Scientist: The starting design is a nanobody against an Lrp/AsnC family transcriptional regulator from Alphaproteobacteria.

Target: MIKGIIEGYSLRLTPSYSENQVQAHLLVTLGPKYTASVQSLLRRIPEVRTIYSVSGNFDMIVMVEACSIKRLDAVIDEVGALDGVERTLSSLFLSTRLNR

Nanobody: QVQLQESGGGLVQAGGSLRLSCAASGRYFIIHAMGWFRQAPGKEREFVAAIYISSGYTKYVDSVKGRFTISRDNSKNTVYLEMNSLKPEDTAVYYCGALPDRWRSIKKDHYYDYWGQGTQVTVSS

The two are predicted to dock like this:
């Protein structure tokens, strides 16, 4: 296994690979005291790329990336079915309008 | 409005198998998930299994994993629960529910807006 220097900082996906991936964010509401367990379960889902803890009407933003809309749809449903997840709300990314 | 019709319950010896069916009908409806719940006498209704209609993603309660299989036939608006290796503790009334709101947990019965009449499954020892 090659350690982190090569994987952590140098990898940049080609434009065609990035254009073949579909991306969404999920706003997630949790039941009381489920934050740690849901985070642990989410880390086991390969398409889950980033998890933010947030304040307000939701508890987390979960960034997901999948090879197709069909696979993304299944991932959204998998997240929604996790023990401790009470509600999800998702938005599909259509295009990047600005990238600084 | 959605109507759900269950069938396939009955009496079976332990180790046996049953297949439950739940057919959905009605005017202009969107169902995002369908699920099976069960209620034994004196107990609360508990989640058994559910399937998301579009994605096909399934979820099971731990006690039935490997024994029960939920599946769908979207051309017939029907969901099936194949129950194998049945145990006396599986004895209950099995209810089919339909969840129109995709954004709610499929494991919580109070989010399901539509219910069938229930079908009795009895597993003798």
């Amino acid at each position: 296994m090659i350690k982190g220097i090569i994987e952590g900082y140098s990898l940049r996906l080609t434009p065609s690979y990035s254009e073949n991936q579909v991306q969404a964010h999920l706003l997630v509401t949790l039941g009381p005291k489920y934050t740690a367990s849901v985070q642990s379960l989410l880390r086991r889902i390969p398409e889950v790329r980033t998890i933010y803890s947030v304040s307000g009407n939701f508890d987390m933003i979960v960034m997901v990336e999948a090879c197709s809309i069909k696979r993304l749809d299944a991932v959204i449903d998998e997240v929604g079915a996790l023990d401790g997840v009470e509600r999800t709300l998702s938005s599909l990314f259509l295009s990047t309008r600005l990238n600084r | 409005q959605v109507q759900l019709q269950e069938s396939g319950g009955g009496l079976v010896q332990a180790g046996g198998s049953l297949r439950l069916s739940c057919a959905a009908s009605g005017r202009y409806f969107i169902i995002h998930a369908m699920g099976w719940f069960r209620q034994a006498p004196g107990k609360e209704r508990e989640f058994v299994a559910a399937i998301y209609i579009s994605s096909g993603y399934t979820k099971y309660v731990d006690s039935v994993k490997g024994r029960f299989t939920i599946s769908r036939d979207n051309s017939k608006n029907t969901v099936y629960l194949e129950m194998n290796s049945l145990k006396p503790e599986d004895t209950a009334v099995y209810y089919c529910g339909a969840l129109p709101d995709r954004w709610r947990s499929i494991k919580k019965d109070h989010y399901y807006d539509y219910w069938g009449q229930g079908t009795q499954v009895t597993v003798s020892s």

Numbering runs sequentially along each chain, not by an antibody scheme. How does it sit?

Colleague: Its CDR2 lies against a target helix carrying Asp73, Asp77 and Glu78, while CDR3 follows the adjoining loop and pairs with the strand at Glu86 and Thr88. Every structure and binding effect here comes from a prediction model, not a laboratory measurement.

Scientist: What would you expect Tyr57→Asp + Arg104→His to do to binding?

Colleague: Probably weaken it. Binder Tyr57 rests on the target's Asp77, Glu78 and Ala81, so aspartate there may be repelled. Histidine should ease the repulsion between binder Arg104 and target Arg87, but no reliable pose emerges and the two effects can't be separated.

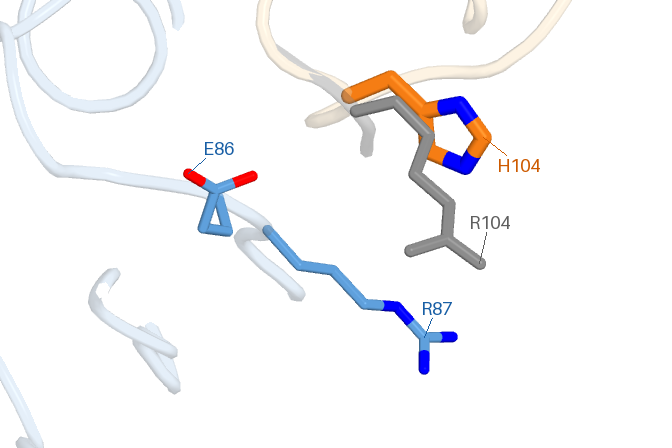
Arg104→His near target Glu86 and Arg87, overlaid on the earlier pose, with the old side chain gray, the new orange and target residues blue. These views use one predicted model apiece and draw its polar contacts as dashes; the text follows the consensus of the predictions, so the two can differ.

Scientist: Does Ser55→Gly tend to improve or spoil binding?

Colleague: It is predicted to spoil it. This CDR2 serine touches target Ala74 and hydrogen-bonds to Asp77. Glycine has no hydroxyl and may loosen the loop, which could explain why the model can't place the variant confidently.

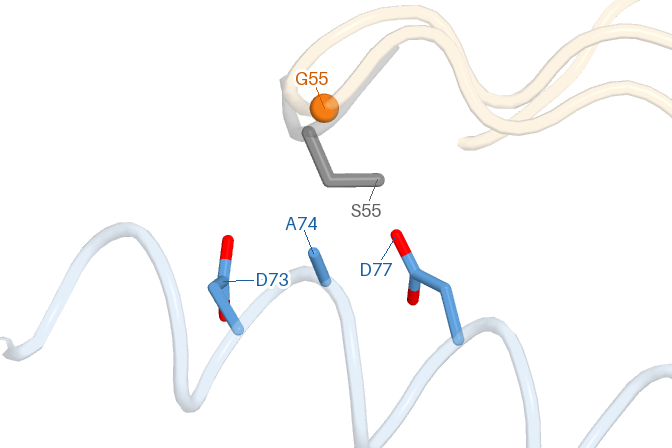
Ser55→Gly beside target Asp73, Ala74 and Asp77.

Scientist: What's the predicted effect of Lys107→Leu?

Colleague: Positive, so this becomes the incumbent. In CDR3, a salt bridge to target Asp83 gives way to packing against that same residue. An exposed salt bridge may be worth little, since water competes for both charges.

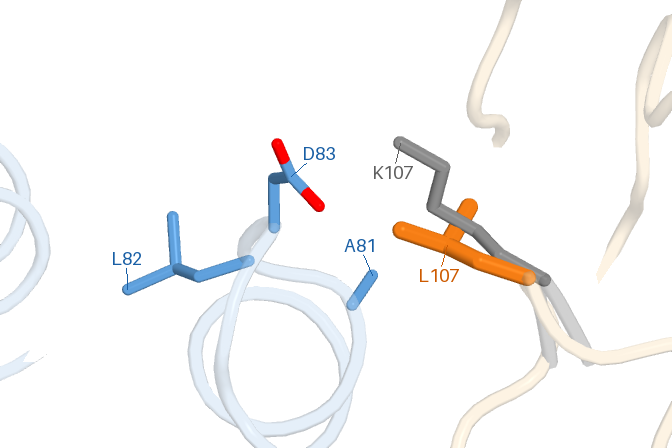
Lys107→Leu beside target Ala81, Leu82 and Asp83.

Scientist: After Trp103→Ser + Ile106→Pro, does the nanobody bind more or less avidly?

Colleague: More avidly, the model suggests, and both carry forward. Serine keeps the backbone hydrogen bond to target Thr88 and the contact with Leu89, giving up tryptophan's packing on Thr88 and Ser90. Proline touches Ala81 as isoleucine does and may stiffen CDR3, but neither replacement can be credited alone.

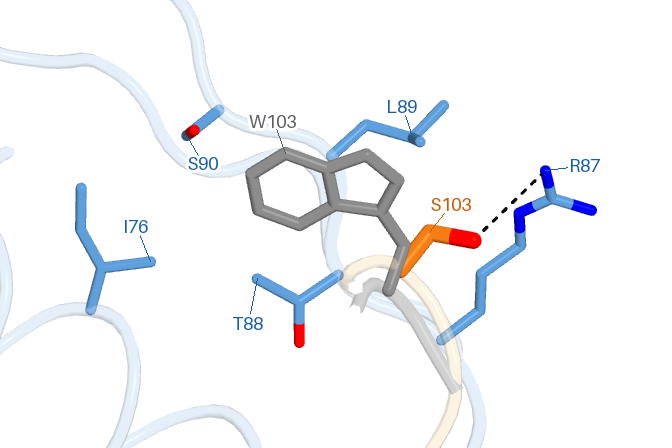
Trp103→Ser beside target Thr88, Leu89 and Ser90.

Scientist: What would you expect from Tyr57→Arg?

Colleague: Probably much weaker binding. Arginine trades packing on target Asp77 and Glu78 for salt bridges to Asp73 and Asp77. Meanwhile binder Ser55 loses its hold on Ala74 and Asp77, and binder Tyr52 leaves Ala81. The new charge pairs seem to cost more in CDR2 fit than they return.

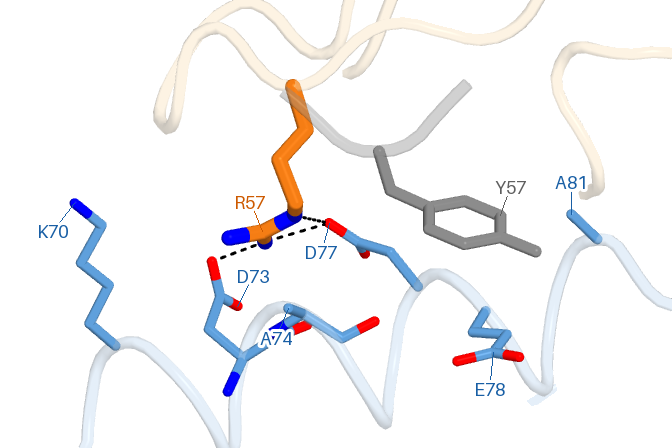
Tyr57→Arg among target Asp73, Ala74, Asp77 and Glu78.

Scientist: Does Arg102→Ile help or harm?

Colleague: It does considerable harm, by the prediction. This CDR3 arginine bridges target Asp73 and Asp77 and hydrogen-bonds to the Asp73 backbone. Isoleucine can do neither and only grazes Thr88. A new bond from binder Tyr52 to the target's Ala81 backbone evidently doesn't compensate.

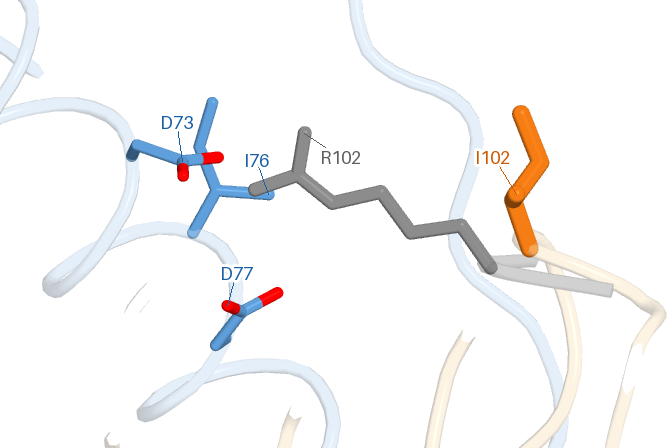
Arg102→Ile near target Asp73, Ile76 and Asp77.

Scientist: And the computed effect of Leu107→Val?

Colleague: Negative. Leucine lies against target Asp83, whereas the shorter valine just brushes Ala81. Being hydrophobic is apparently not enough here without the reach.

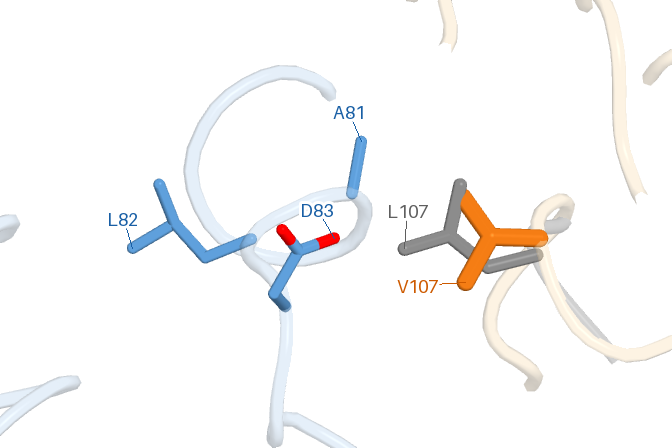
Leu107→Val beside target Ala81, Leu82 and Asp83.

Scientist: Is binding tighter or looser after Tyr52→Glu + Ser105→Gln?

Colleague: Predicted to be far looser, with no dependable pose. Binder Tyr52 packs against target Asp77 and Ala81, and Ser105 pairs backbone to backbone with Glu86. Glutamate could repel Asp77, glutamine could crowd the pairing, or both.

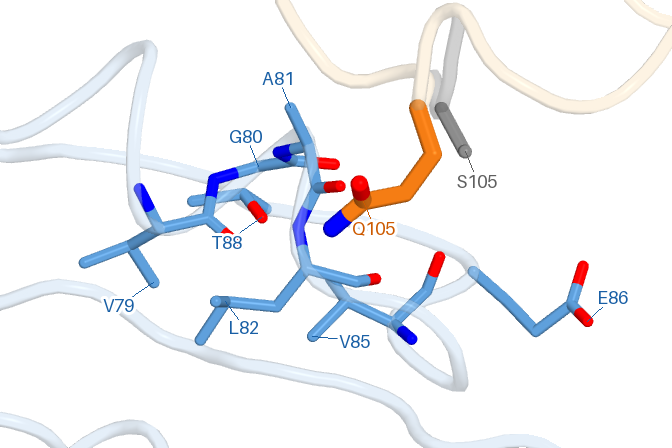
Ser105→Gln, overlaid on the earlier pose, near target Gly80, Ala81 and Glu86.

Scientist: What should Ser103→Thr + Ser105→Arg do?

Colleague: Probably weaken binding sharply. These serines make the backbone bonds to target Thr88 and Glu86. Added bulk at either might disturb that pairing, but the variant's placement is too uncertain to tell.

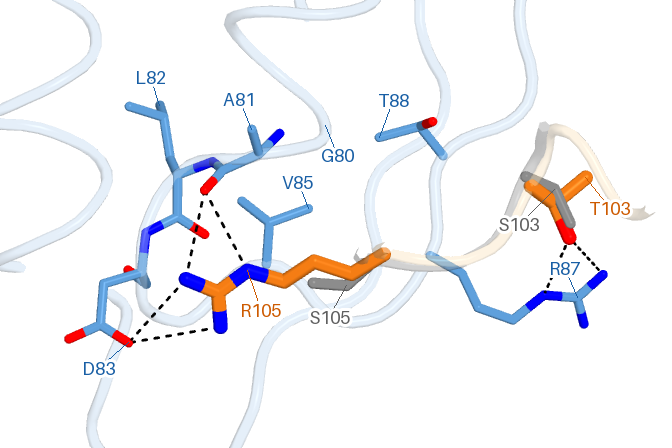
Ser103→Thr and Ser105→Arg near target Ala81, Val85, Arg87 and Thr88.

Scientist: Does Pro106→Asp improve or spoil things?

Colleague: It spoils predicted binding badly. The pose shifts, and aspartate meets target Arg87 instead of Ala81. CDR2 picks up some contacts, but binder Ser105 and Tyr111 lose their bonds to Glu86, and Tyr52 its bond to Asp77. A charge seems ill suited to the spot proline fills.

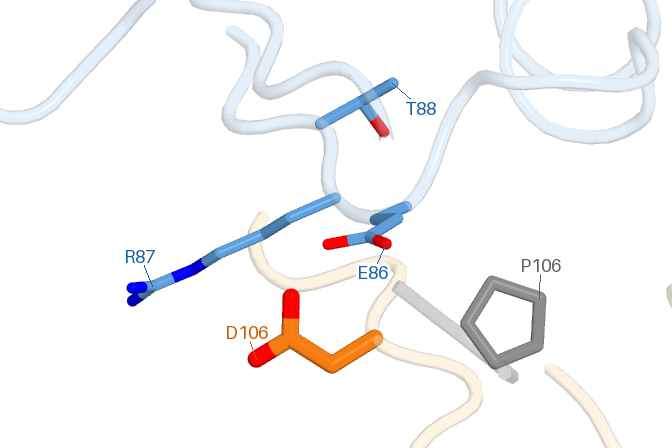
Pro106→Asp near target Glu86, Arg87 and Thr88, with the old binder overlaid on the new pose.

Scientist: In brief, what's the effect of Ser105→Trp?

Colleague: Strongly negative in the model. Tryptophan hydrogen-bonds to the backbone of target Ala81 and Leu82, but the backbone pairing with Glu86 disappears. Binder Tyr111 also lets go of Glu86, and Lys59 of Ala81. The ring probably pries CDR3 off the strand.

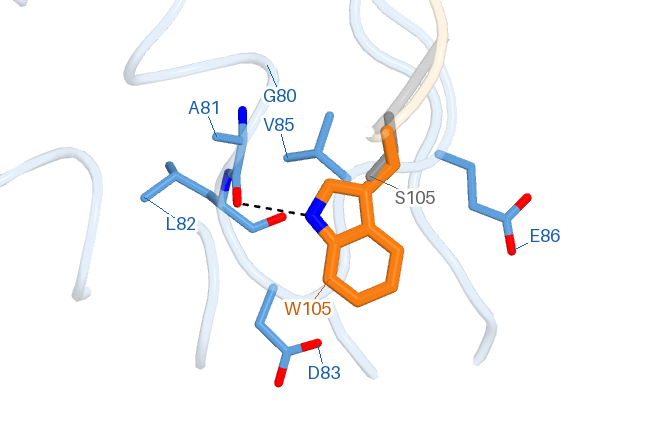
Ser105→Trp among target Ala81, Leu82, Asp83 and Glu86.

Scientist: Does it bind more or less avidly with Ser105→His?

Colleague: Much less avidly, the prediction says. Histidine also turns to target Ala81 and Leu82, and both its pairing with Glu86 and binder Tyr111's bond there are lost. Even this smaller ring appears too large.

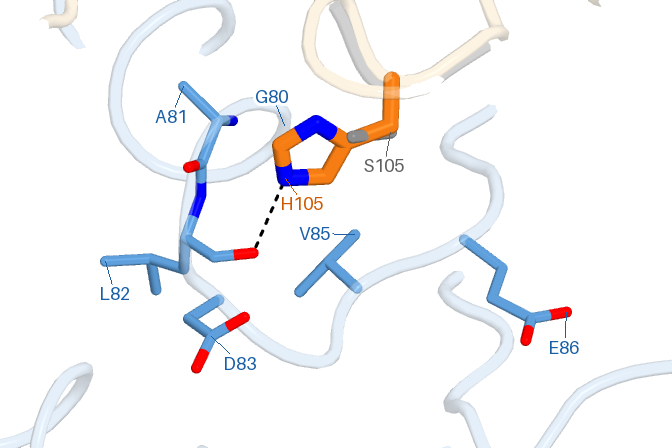
Ser105→His among target Ala81, Leu82, Val85 and Glu86.

Scientist: What would you expect of Ser105→Glu + Pro106→Leu?

Colleague: Probably a large loss of binding, and no trustworthy pose appears. Glutamate would bring bulk and like charge beside target Glu86, while leucine removes proline's rigidity next to Ala81. Either could contribute.

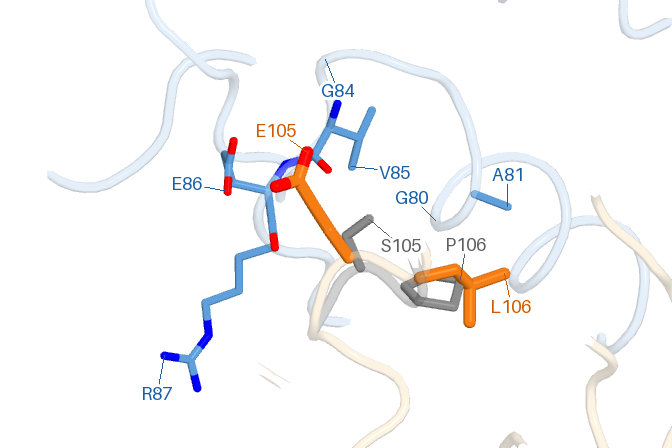
Ser105→Glu and Pro106→Leu, overlaid on the earlier pose, near target Ala81, Glu86 and Arg87.

Scientist: Does Ser54→Gly tend to improve or spoil binding?

Colleague: It seems to do neither in the model, so the incumbent stays. The CDR2 hydrogen bond to target Asp73 dwindles to a faint contact. It may be dispensable because binder Arg102 also holds that aspartate.

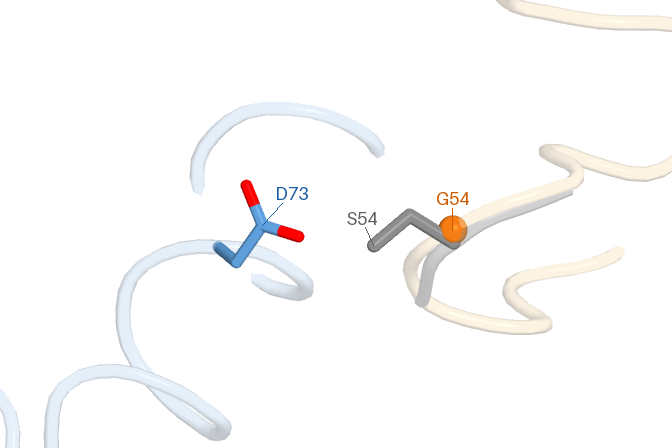
Ser54→Gly beside target Asp73.

Scientist: What does Tyr52→Met do to predicted binding?

Colleague: Improves it, making this the incumbent. Methionine keeps the packing on target Asp77 but drops tyrosine's bond to that residue's backbone and its contact with Ala81. A flexible side chain might fit the helix more easily, though the contacts don't explain the gain.

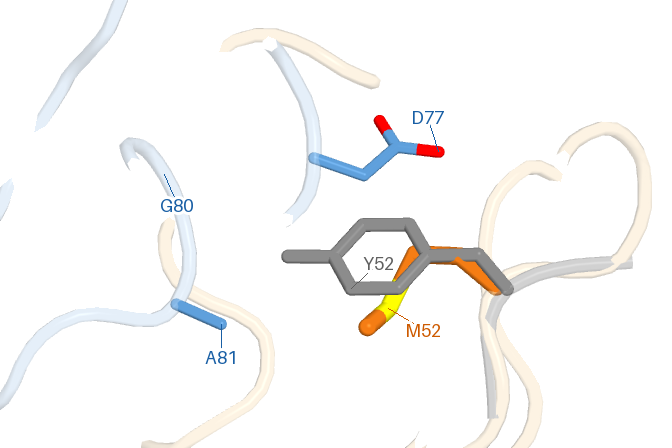
Tyr52→Met beside target Asp77, Gly80 and Ala81.

Scientist: After Met52→Tyr + Tyr111→Phe, is binding stronger or weaker?

Colleague: Weaker, as computed. Tyr52 recovers its old contacts, but phenylalanine in CDR3 lacks the hydroxyl that bonds to target Glu86, and binder Lys108 loses its salt bridge there too. Since undoing the methionine is itself unfavorable, the hydroxyl's share is unclear.

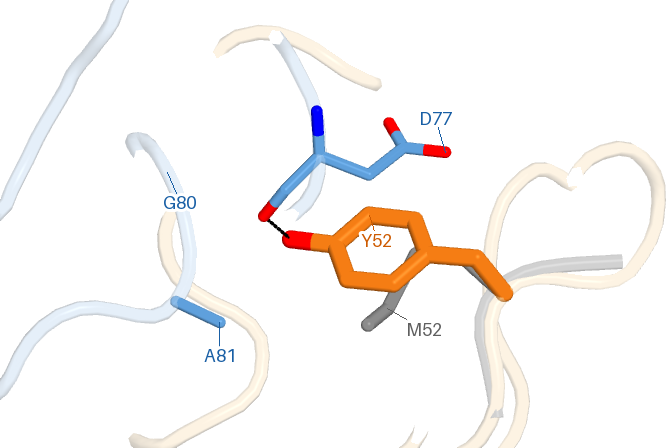
Met52→Tyr beside target Asp77, Gly80 and Ala81.

Scientist: What would you expect Lys108→Arg to do?

Colleague: Probably little to binding, so lysine stays. Arginine preserves the salt bridge to target Glu86 and adds some packing against it. Either positive side chain seems to serve.

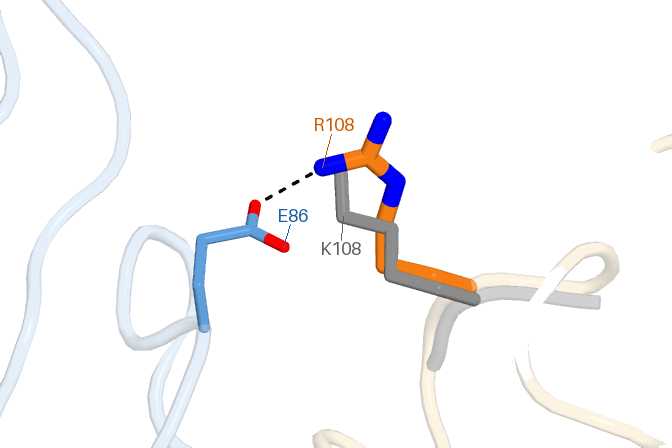
Lys108→Arg beside target Glu86.

Scientist: Does Ser54→Ile + Ser105→Arg help or hurt?

Colleague: It is predicted to hurt severely, leaving no credible pose. Isoleucine can't hydrogen-bond to target Asp73, although glycine manages without that bond. Arginine crowding the pairing with Glu86 would fit the other results at binder position 105, but isn't isolated here.

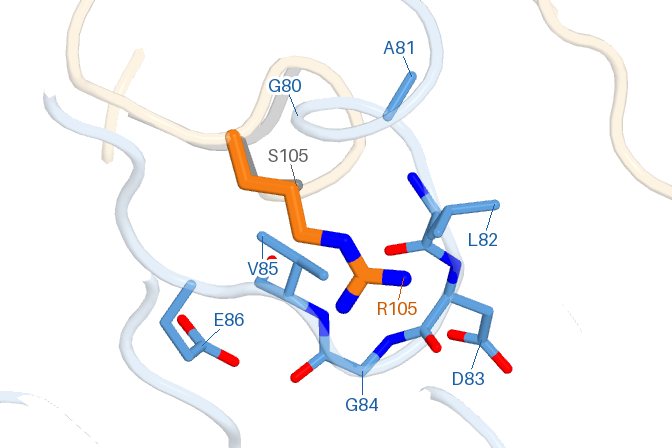
Ser105→Arg, overlaid on the earlier pose, near target Ala81, Val85 and Glu86.

Scientist: What's the modelled effect of Arg102→Leu?

Colleague: Strongly negative. The salt bridges to target Asp73 and Asp77, the bond to the Asp73 backbone and the packing on Ile76 all go, leaving a glancing contact with Thr88. As with isoleucine, a hydrophobic side chain apparently can't satisfy this acidic patch.

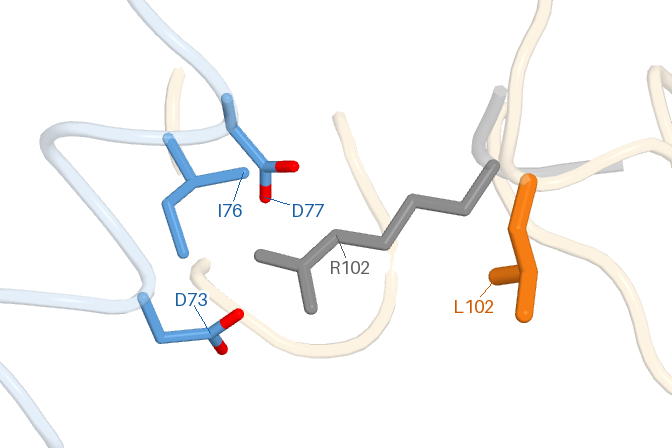
Arg102→Leu near target Asp73, Ile76 and Asp77.

Scientist: Which design comes out best overall?

Colleague: The one carrying Tyr52→Met + Trp103→Ser + Ile106→Pro + Lys107→Leu. It is predicted to bind far better than the start, with a confidently modelled interface.

Final sequence: QVQLQESGGGLVQAGGSLRLSCAASGRYFIIHAMGWFRQAPGKEREFVAAIMISSGYTKYVDSVKGRFTISRDNSKNTVYLEMNSLKPEDTAVYYCGALPDRSRSPLKDHYYDYWGQGTQVTVSS

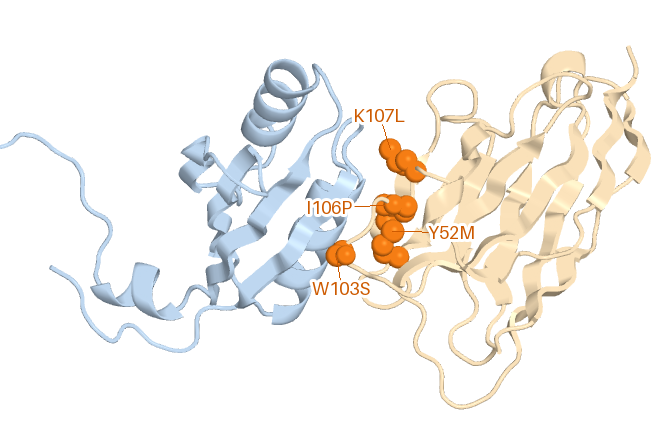
The whole final complex, with the target pale blue, the binder pale orange and side chains that differ from the start as orange spheres.

Scientist: So what does this target want from a binder?

Colleague: Against the helix, the predictions favor binder Arg102 spanning target Asp73 and Asp77, supported by Ser55's hydroxyl and uncharged packing from Met52 and Tyr57. Ser54 looks less important.

Along the strand, they favor backbone pairing from binder positions 103 and 105 to target Thr88 and Glu86. Position 105 appears to need a small side chain, since every variant enlarging it fares much worse. Proline at 106 suits the contact with Ala81, and leucine at 107 reaches Asp83. Lysine or arginine at 108 engages Glu86, alongside Tyr111.

They disfavor a hydrophobic residue at 102, bulk at 105, aspartate at 106, and extra salt bridges that displace the contacts around them.